The target was PRTRC system protein C from Cyanobacteriota: MTSKKKVLISFEGQQHPVDEEIANDDNELRKLLTTYYPDCANADIIRKPGELITVAKRNGSKGVK

The starting binder was a nanobody, numbered sequentially along its chain: EVQLVESGGGVVQPGGSLRLSCAASGFTMSIEFMYWYRQAAGIERELIASIDEDGNPRYVDSVKGRFTISRDNSENTMYLQMNSLRAEDTGLYYCAAGVVDPSGFGRLYWGQGTLVTVSS

Predicted starting complex, target first:
Amino acid sequence: MTSKKKVLISFEGQQHPVDEEIANDDNELRKLLTTYYPDCANADIIRKPGELITVAKRNGSKGVK
Amino acid sequence: EVQLVESGGGVVQPGGSLRLSCAASGFTMSIEFMYWYRQAAGIERELIASIDEDGNPRYVDSVKGRFTISRDNSENTMYLQMNSLRAEDTGLYYCAAGVVDPSGFGRLYWGQGTLVTVSS
């Protein structure tokens, strides 16, 4: 069994450890976060060089569609 | 039951030192990261230091060189040595722990906070 490397992601001002392989795949990260936080299904995943991966909820899409 | 209990807060003069402790109990899985956050009145809670399971620390710029985070994995206890304290360090200091479950996501667990007041 191999140990999985953990990285930190930023979500709602807090830093959560996540398996690196999941954190580096937008689809897997979104799926994982949505399991714990259903309103992350359409959240933005922001990746900037030298910064933590940031997940931002969309706040302005109420009652649409 | 899972608990994080902070201690060591108090009142100190500028330039003084305090050592905070955070004792973790009831965790059934390894704690991947432990954190110190602080919250001053009227300000959002901010991360100030973190430490991974191998003991590698990270600090925000405002505390680098003054604060030292450490942990004892055999006791599930984390420490924050605060030196050269300033009035701006006043606030409620929270311990937090990140635990990665089998799904690969780390949940955060929080203590209730210990008050640090730096005043003349």
């Amino acid at each position: 069994m191999t140990s999985k490397k953990k990285v930190l992601i930023s979500f709602e001002g807090q830093q959560h450890p996540v398996d690196e392989e999941i954190a580096n795949d937008d689809n897997e990260l979104r799926k994982l976060l949505t399991t714990y936080y259903p309103d992350c299904a359409n959240a933005d995943i922001i990746r900037k060089p030298g910064e933590l991966i940031t997940v931002a909820k969309r706040n302005g899409s109420k009652g649409v569609k | 039951e899972v608990q994080l209990v902070e201690s060591g807060g108090g009142v100190v003069q500028p330039g003084g030192s305090l050592r905070l402790s955070c004792a973790a109990s009831g965790f059934t899985m390894s704690i991947e990261f432990m954190y110190w956050y602080r919250q001053a009145a009227g300000i959002e809670r901010e991360l100030i230091a973190s430490i991974d399971e191998d003991g590698n620390p990270r600090y925000v710029d405002s505390v680098k060189g003054r604060f030292t985070i450490s942990r004892d994995n055999s006791e599930n206890t984390m420490y924050l040595q605060m030196n050269s304290l300033r009035a701006e360090d006043t606030g409620l200091y929270y311990c937090a722990a990140g635990v990665v479950d089998p799904s690969g996501f780390g949940r955060l667990y929080w203590g209730q906070g210990t008050l640090v007041t730096v005043s003349s």

All structures and effects on binding were computed rather than measured, and may be mistaken.

The first variant combined Phe33Asp in CDR1 with Arg107Pro in CDR3. Binder Phe33 had rested on target Leu8 and Pro17, and Arg107 on target Tyr36. With both edits, predicted binding was down against the starting design, which remained the current lead. No reliable pose emerged. Proline may have distorted the loop, but the effects of the two edits could not be separated.

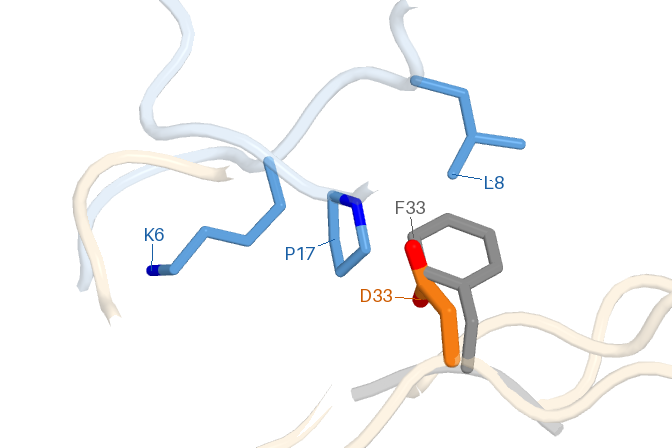
Phe33Asp laid onto the earlier pose, with the old side chain gray, the new one orange, and target Lys6, Leu8 and Pro17 blue. These views use one predicted model apiece and draw its polar contacts as dashes; the text counts only contacts that most of the models share.

Leu108Phe enlarged a CDR3 residue that lay against target Gln14 and His16. The predicted outcome for binding was a decline, and leucine stayed. The variant could not be placed with confidence, so a poor fit for the rigid ring was only a possible explanation.

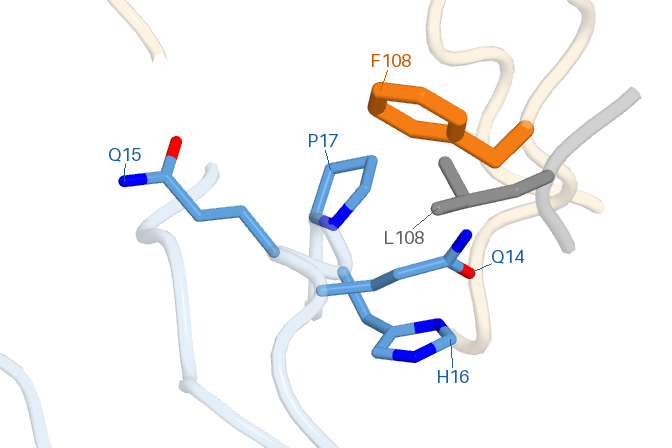
Leu108Phe with target Gln14, Gln15, His16 and Pro17.

Tyr35Phe removed the hydroxyl from a CDR1 residue that touched target Gln15 and hydrogen-bonded to its backbone. With this edit, the target was expected to be held about equally tightly, and the lead was unchanged. Phe35 lay against target Leu8 and Gln15, while binder Arg107 lost contact with target Tyr36. The hydrogen bond seemed dispensable, or was offset by the new packing.

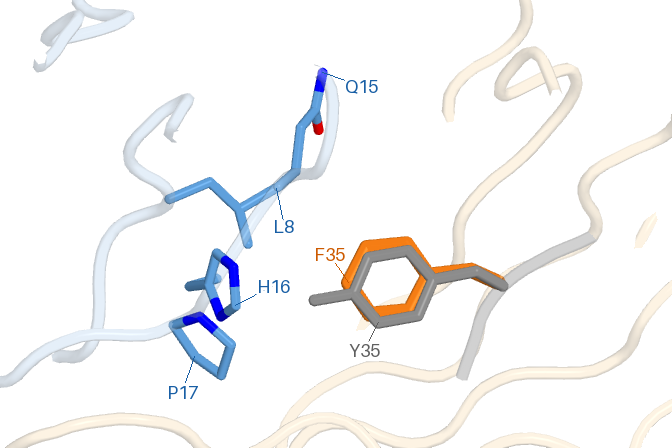
Tyr35Phe with target Leu8, Gln15, His16 and Pro17.

Gly106Leu added a side chain where the CDR3 backbone hydrogen-bonded to target His16 and to the backbone of Pro17. The computed binding outlook was negative, and glycine was kept. There was no dependable pose, but such a close approach to the target strand probably left little room for leucine.

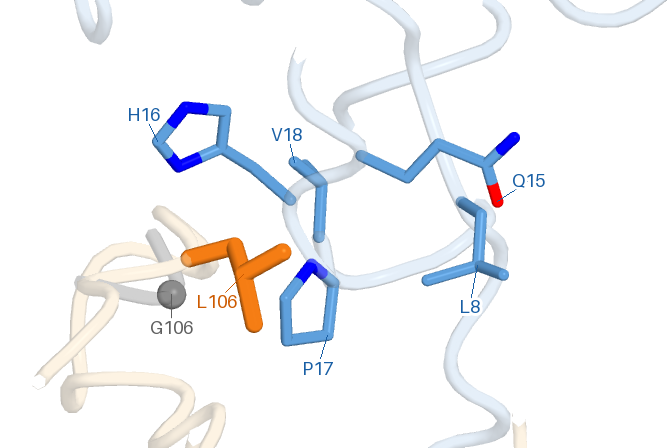
Gly106Leu laid onto the earlier pose, with target Gln15, His16, Pro17 and Val18.

Phe105Met replaced a CDR3 ring nestled among target strand residues His16 and Val18, helix residues Leu32, Leu33 and Tyr36, and loop residue Tyr37. The prediction placed it below the current lead, and it was dropped. Its contacts were uncertain. Although hydrophobic, flexible methionine presumably filled this pocket less well than a flat ring.

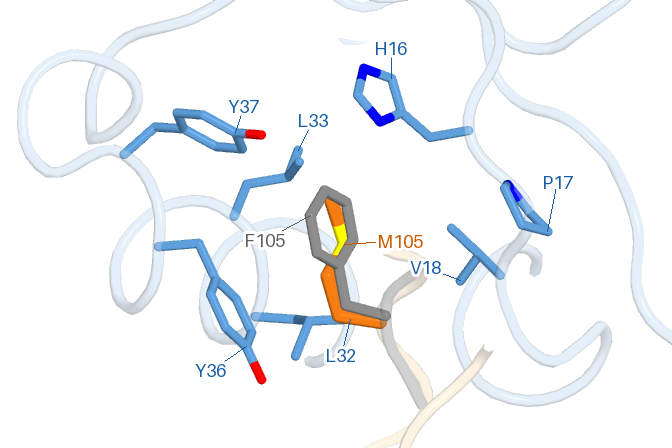
Phe105Met with target His16, Val18, Leu32, Leu33, Tyr36 and Tyr37.

Val100Ile and Phe105Arg came together in CDR3, where Val100 touched target Lys6 and Pro17 and Phe105 occupied the pocket. Modelled binding was down against the current lead, and neither edit was kept. No trustworthy pose was found. Burying a charge in a largely nonpolar pocket was a plausible cost, though the isoleucine may also have mattered.

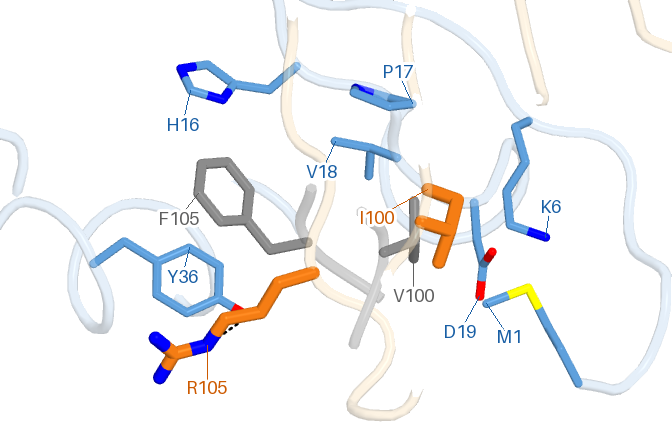
Phe105Arg and Val100Ile with target Lys6, His16, Pro17, Val18 and Tyr36.

Tyr35Met took away both the ring and the hydroxyl that met target Gln15. The predicted outcome was essentially no change, so tyrosine stayed. Met35 touched target Leu8 instead, and other contacts shifted: binder Phe33 gained target Lys6 and Val7, for example, while binder Gly104 lost its backbone bond to target Asp19. Position 35 appeared to tolerate different sizeable hydrophobic residues.

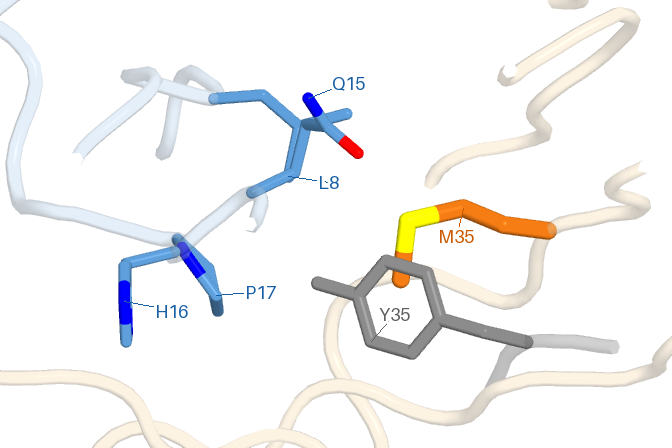
Tyr35Met with target Leu8, Gln15, His16 and Pro17.

Arg107Phe exchanged the charged CDR3 side chain lying on target Tyr36 for an aromatic one. With this edit, the target was expected to be held more tightly, and the variant became the current lead. Phe107 reached both His16 and Tyr36 of the target, suggesting that a ring suited these aromatic neighbours. Binder Tyr37 and Leu108 also gained contacts with target Gln15. In CDR1, Phe33 traded target Leu8 for Lys6, and Glu32 lost its packing against target Lys6 and Pro17.

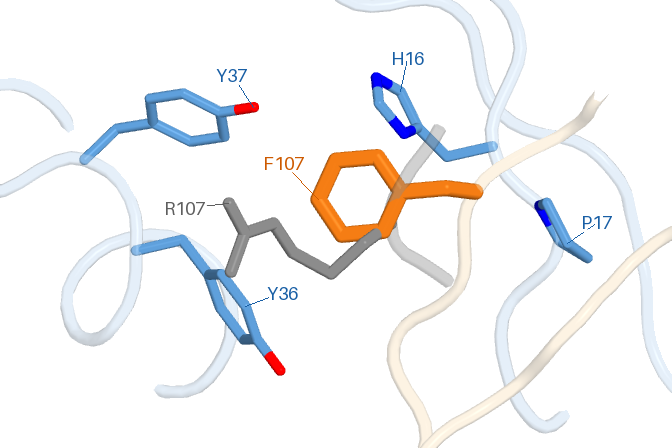
Arg107Phe with target His16, Pro17, Tyr36 and Tyr37.

Gly104Ala added a methyl group where the CDR3 backbone hydrogen-bonded to that of target Asp19. The predicted binding outlook was strongly negative, and the edit was discarded. The complex could not be modelled reliably. So large a penalty for so small a group suggested tight space, or a backbone shape that favored glycine.

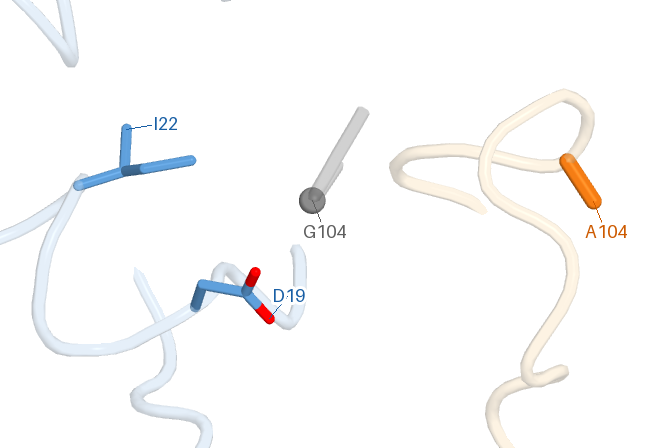
Gly104Ala laid onto the earlier pose, with target Asp19 and Ile22.

Phe33Asp was next made alone, in a lead where Phe33 touched target Lys6. The prediction placed it far above the current lead, which it replaced. Asp33 still lay against Lys6, and binder Leu108 gained contact with target Leu8. A carboxylate probably suited the lysine's positive charge better than a ring did, although no salt bridge from Asp33 was seen. The earlier decline with this edit may have reflected the accompanying proline or the different surroundings of position 33.

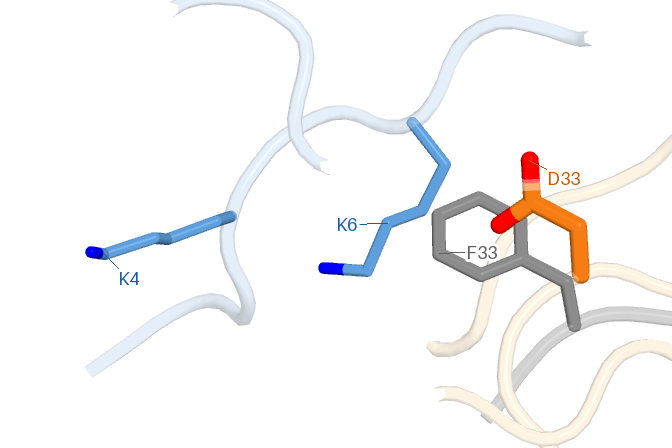
Phe33Asp with target Lys4 and Lys6.

Gly104Arg put a long, positive side chain on the residue whose backbone paired with target Asp19. Predicted binding was sharply down against the current lead, and glycine remained. Arg104 touched target Asp19 and Ile22, but the backbone hydrogen bond was gone. As with alanine, a side chain seemed to disturb the loop's fit, even with an opposite charge nearby.

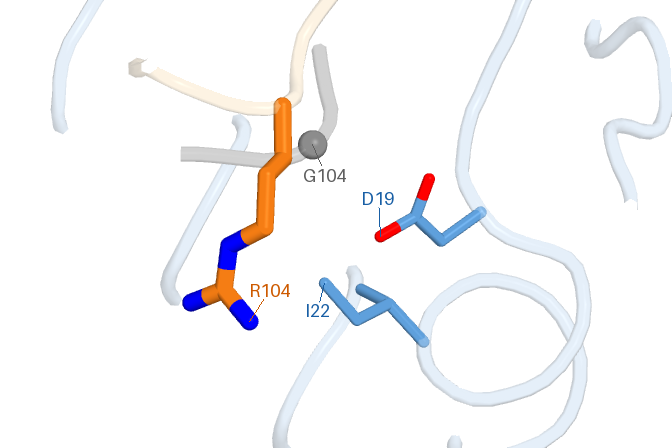
Gly104Arg with target Asp19 and Ile22.

Glu32Asp shortened a CDR1 residue that, in the current lead, lay against target Lys6 and formed a salt bridge with it. The computed outcome for binding was an improvement, and the edit was carried forward. Asp32 still touched Lys6 but lacked the salt bridge, so the contacts did not explain the gain.

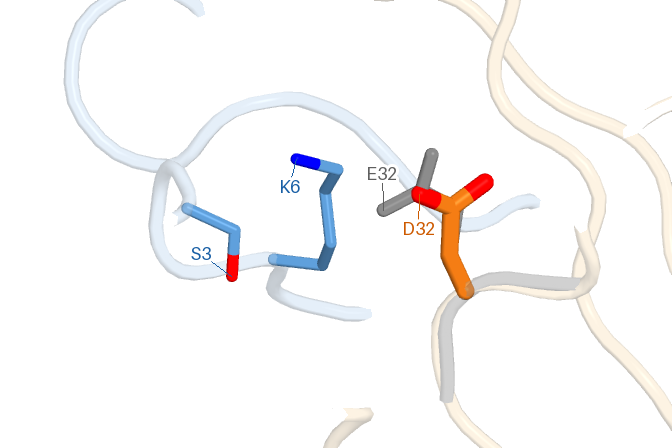
Glu32Asp with target Ser3 and Lys6.

Leu108Phe was tried again, with Leu108 now resting on target Leu8, Gln15 and Pro17. Had it been adopted, the target would have been held far more weakly, according to the prediction. Phe108 met the same residues, and binder Asp32 gained a salt bridge to target Lys6, so the contacts did not account for the loss. The decline in both backgrounds suggested that leucine's smaller, branched shape fitted better.

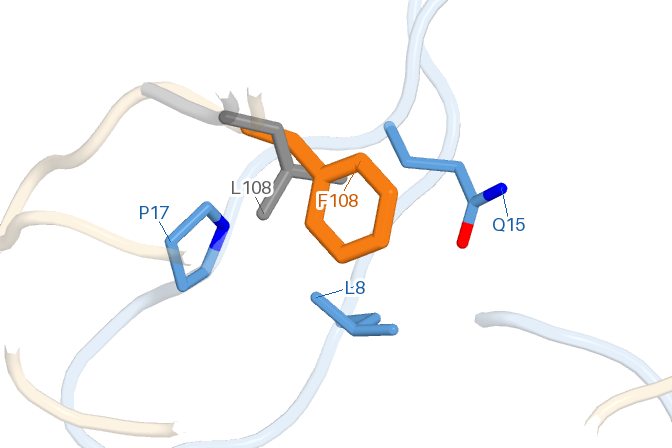
Leu108Phe with target Leu8, Gln15 and Pro17.

Phe107Tyr added a hydroxyl to the ring that touched target His16 and Tyr36. The modelled binding outlook was about neutral, and phenylalanine stayed. Tyr107 kept His16 and exchanged its packing on Tyr36 for a hydrogen bond to target Tyr37, while binder Ser103 gained a bond to target Tyr36. These changes may have roughly cancelled.

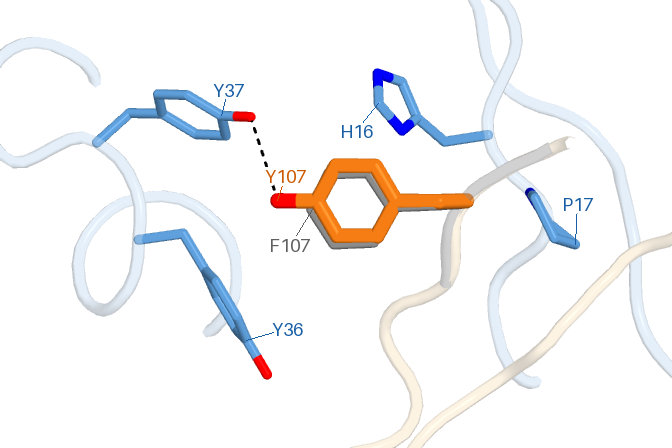
Phe107Tyr with target His16, Pro17, Tyr36 and Tyr37.

Glu53Ile in CDR2 was paired with Asp101Glu in CDR3. Glu53 had touched target Ser3, and Asp101 had hydrogen-bonded to target Tyr36. The prediction placed the pair above the current lead, and both were kept. Ile53 made no lasting target contact, whereas Glu101 retained the bond and also leaned on Tyr36, to which binder Ser103 gained a hydrogen bond. The longer reach of glutamate may have helped, but neither edit was tested alone.

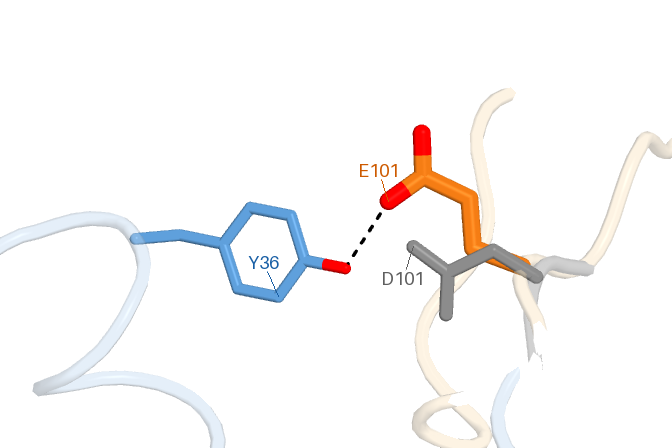
Asp101Glu with target Tyr36.

Ser103Ile replaced the CDR3 hydroxyl bonded to target Tyr36 with a branched hydrocarbon. Computed binding was down against the current lead, and serine was retained. Ile103 lay against target Leu32 and Tyr36, but that packing apparently did not make up for losing a small polar partner.

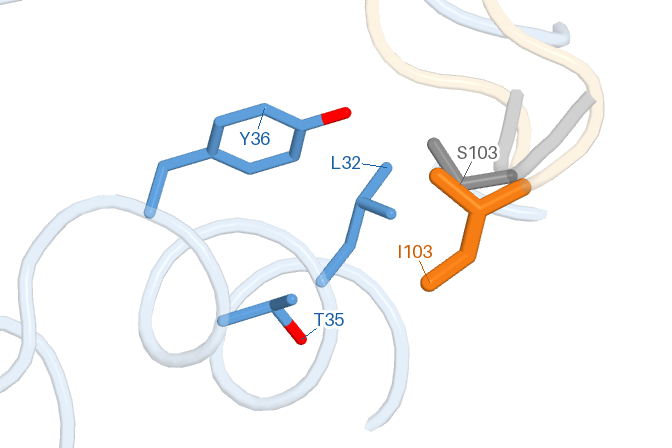
Ser103Ile with target Leu32, Thr35 and Tyr36.

Arg58Asn removed a positive charge in CDR2 that sat close to the likewise positive target Lys5. The predicted outcome was little or no change, and the lead stood. Asn58 had no stable contact with the target. Any repulsion had probably been weak, perhaps because water screened the charges.

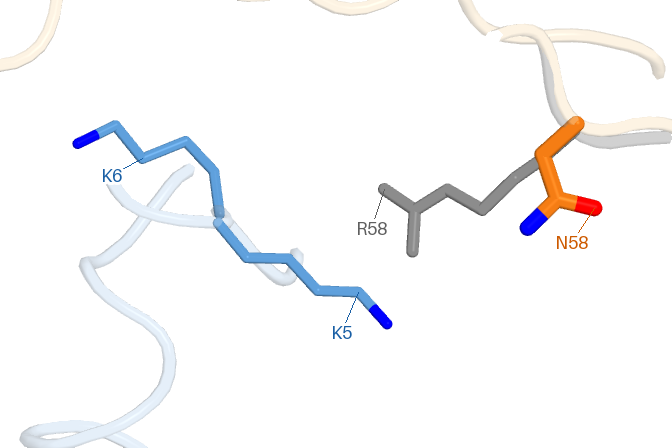
Arg58Asn with target Lys5 and Lys6.

The best design overall carried Glu32Asp, Phe33Asp, Glu53Ile, Asp101Glu and Arg107Phe. It had a confidently modelled interface and was predicted to bind far better than the start.

Its sequence was: EVQLVESGGGVVQPGGSLRLSCAASGFTMSIDDMYWYRQAAGIERELIASIDIDGNPRYVDSVKGRFTISRDNSENTMYLQMNSLRAEDTGLYYCAAGVVEPSGFGFLYWGQGTLVTVSS

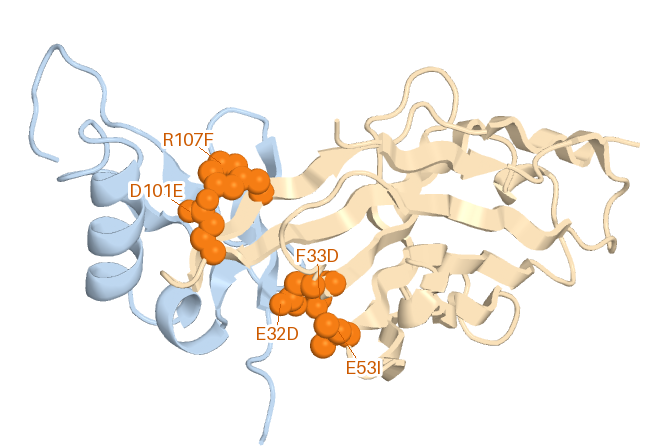
The final complex, with the target pale blue, the binder pale orange, and side chains that differ from the start as orange spheres.

The predictions favored an interface carried by CDR3, with glycines at 104 and 106 letting its backbone bond to the target strand from His16 to Asp19. They favored phenylalanine at 105 in the pocket between strand and helix, phenylalanine or tyrosine at 107 beside target His16, and leucine at 108 against target Leu8, Gln15 and Pro17. Target Tyr36 was best served by hydrogen bonds from serine at 103 and an acid at 101, though the benefit of glutamate was never separated from that of Ile53. In CDR1, with Phe107 in place, aspartates at 32 and 33 were preferred next to target Lys6.

Binder positions 35 and 58 tolerated the substitutions tried. The predictions argued against adding side chains at 104 or 106, giving up the ring at 105, putting a ring at 108, or placing a bulky hydrophobic residue at 103.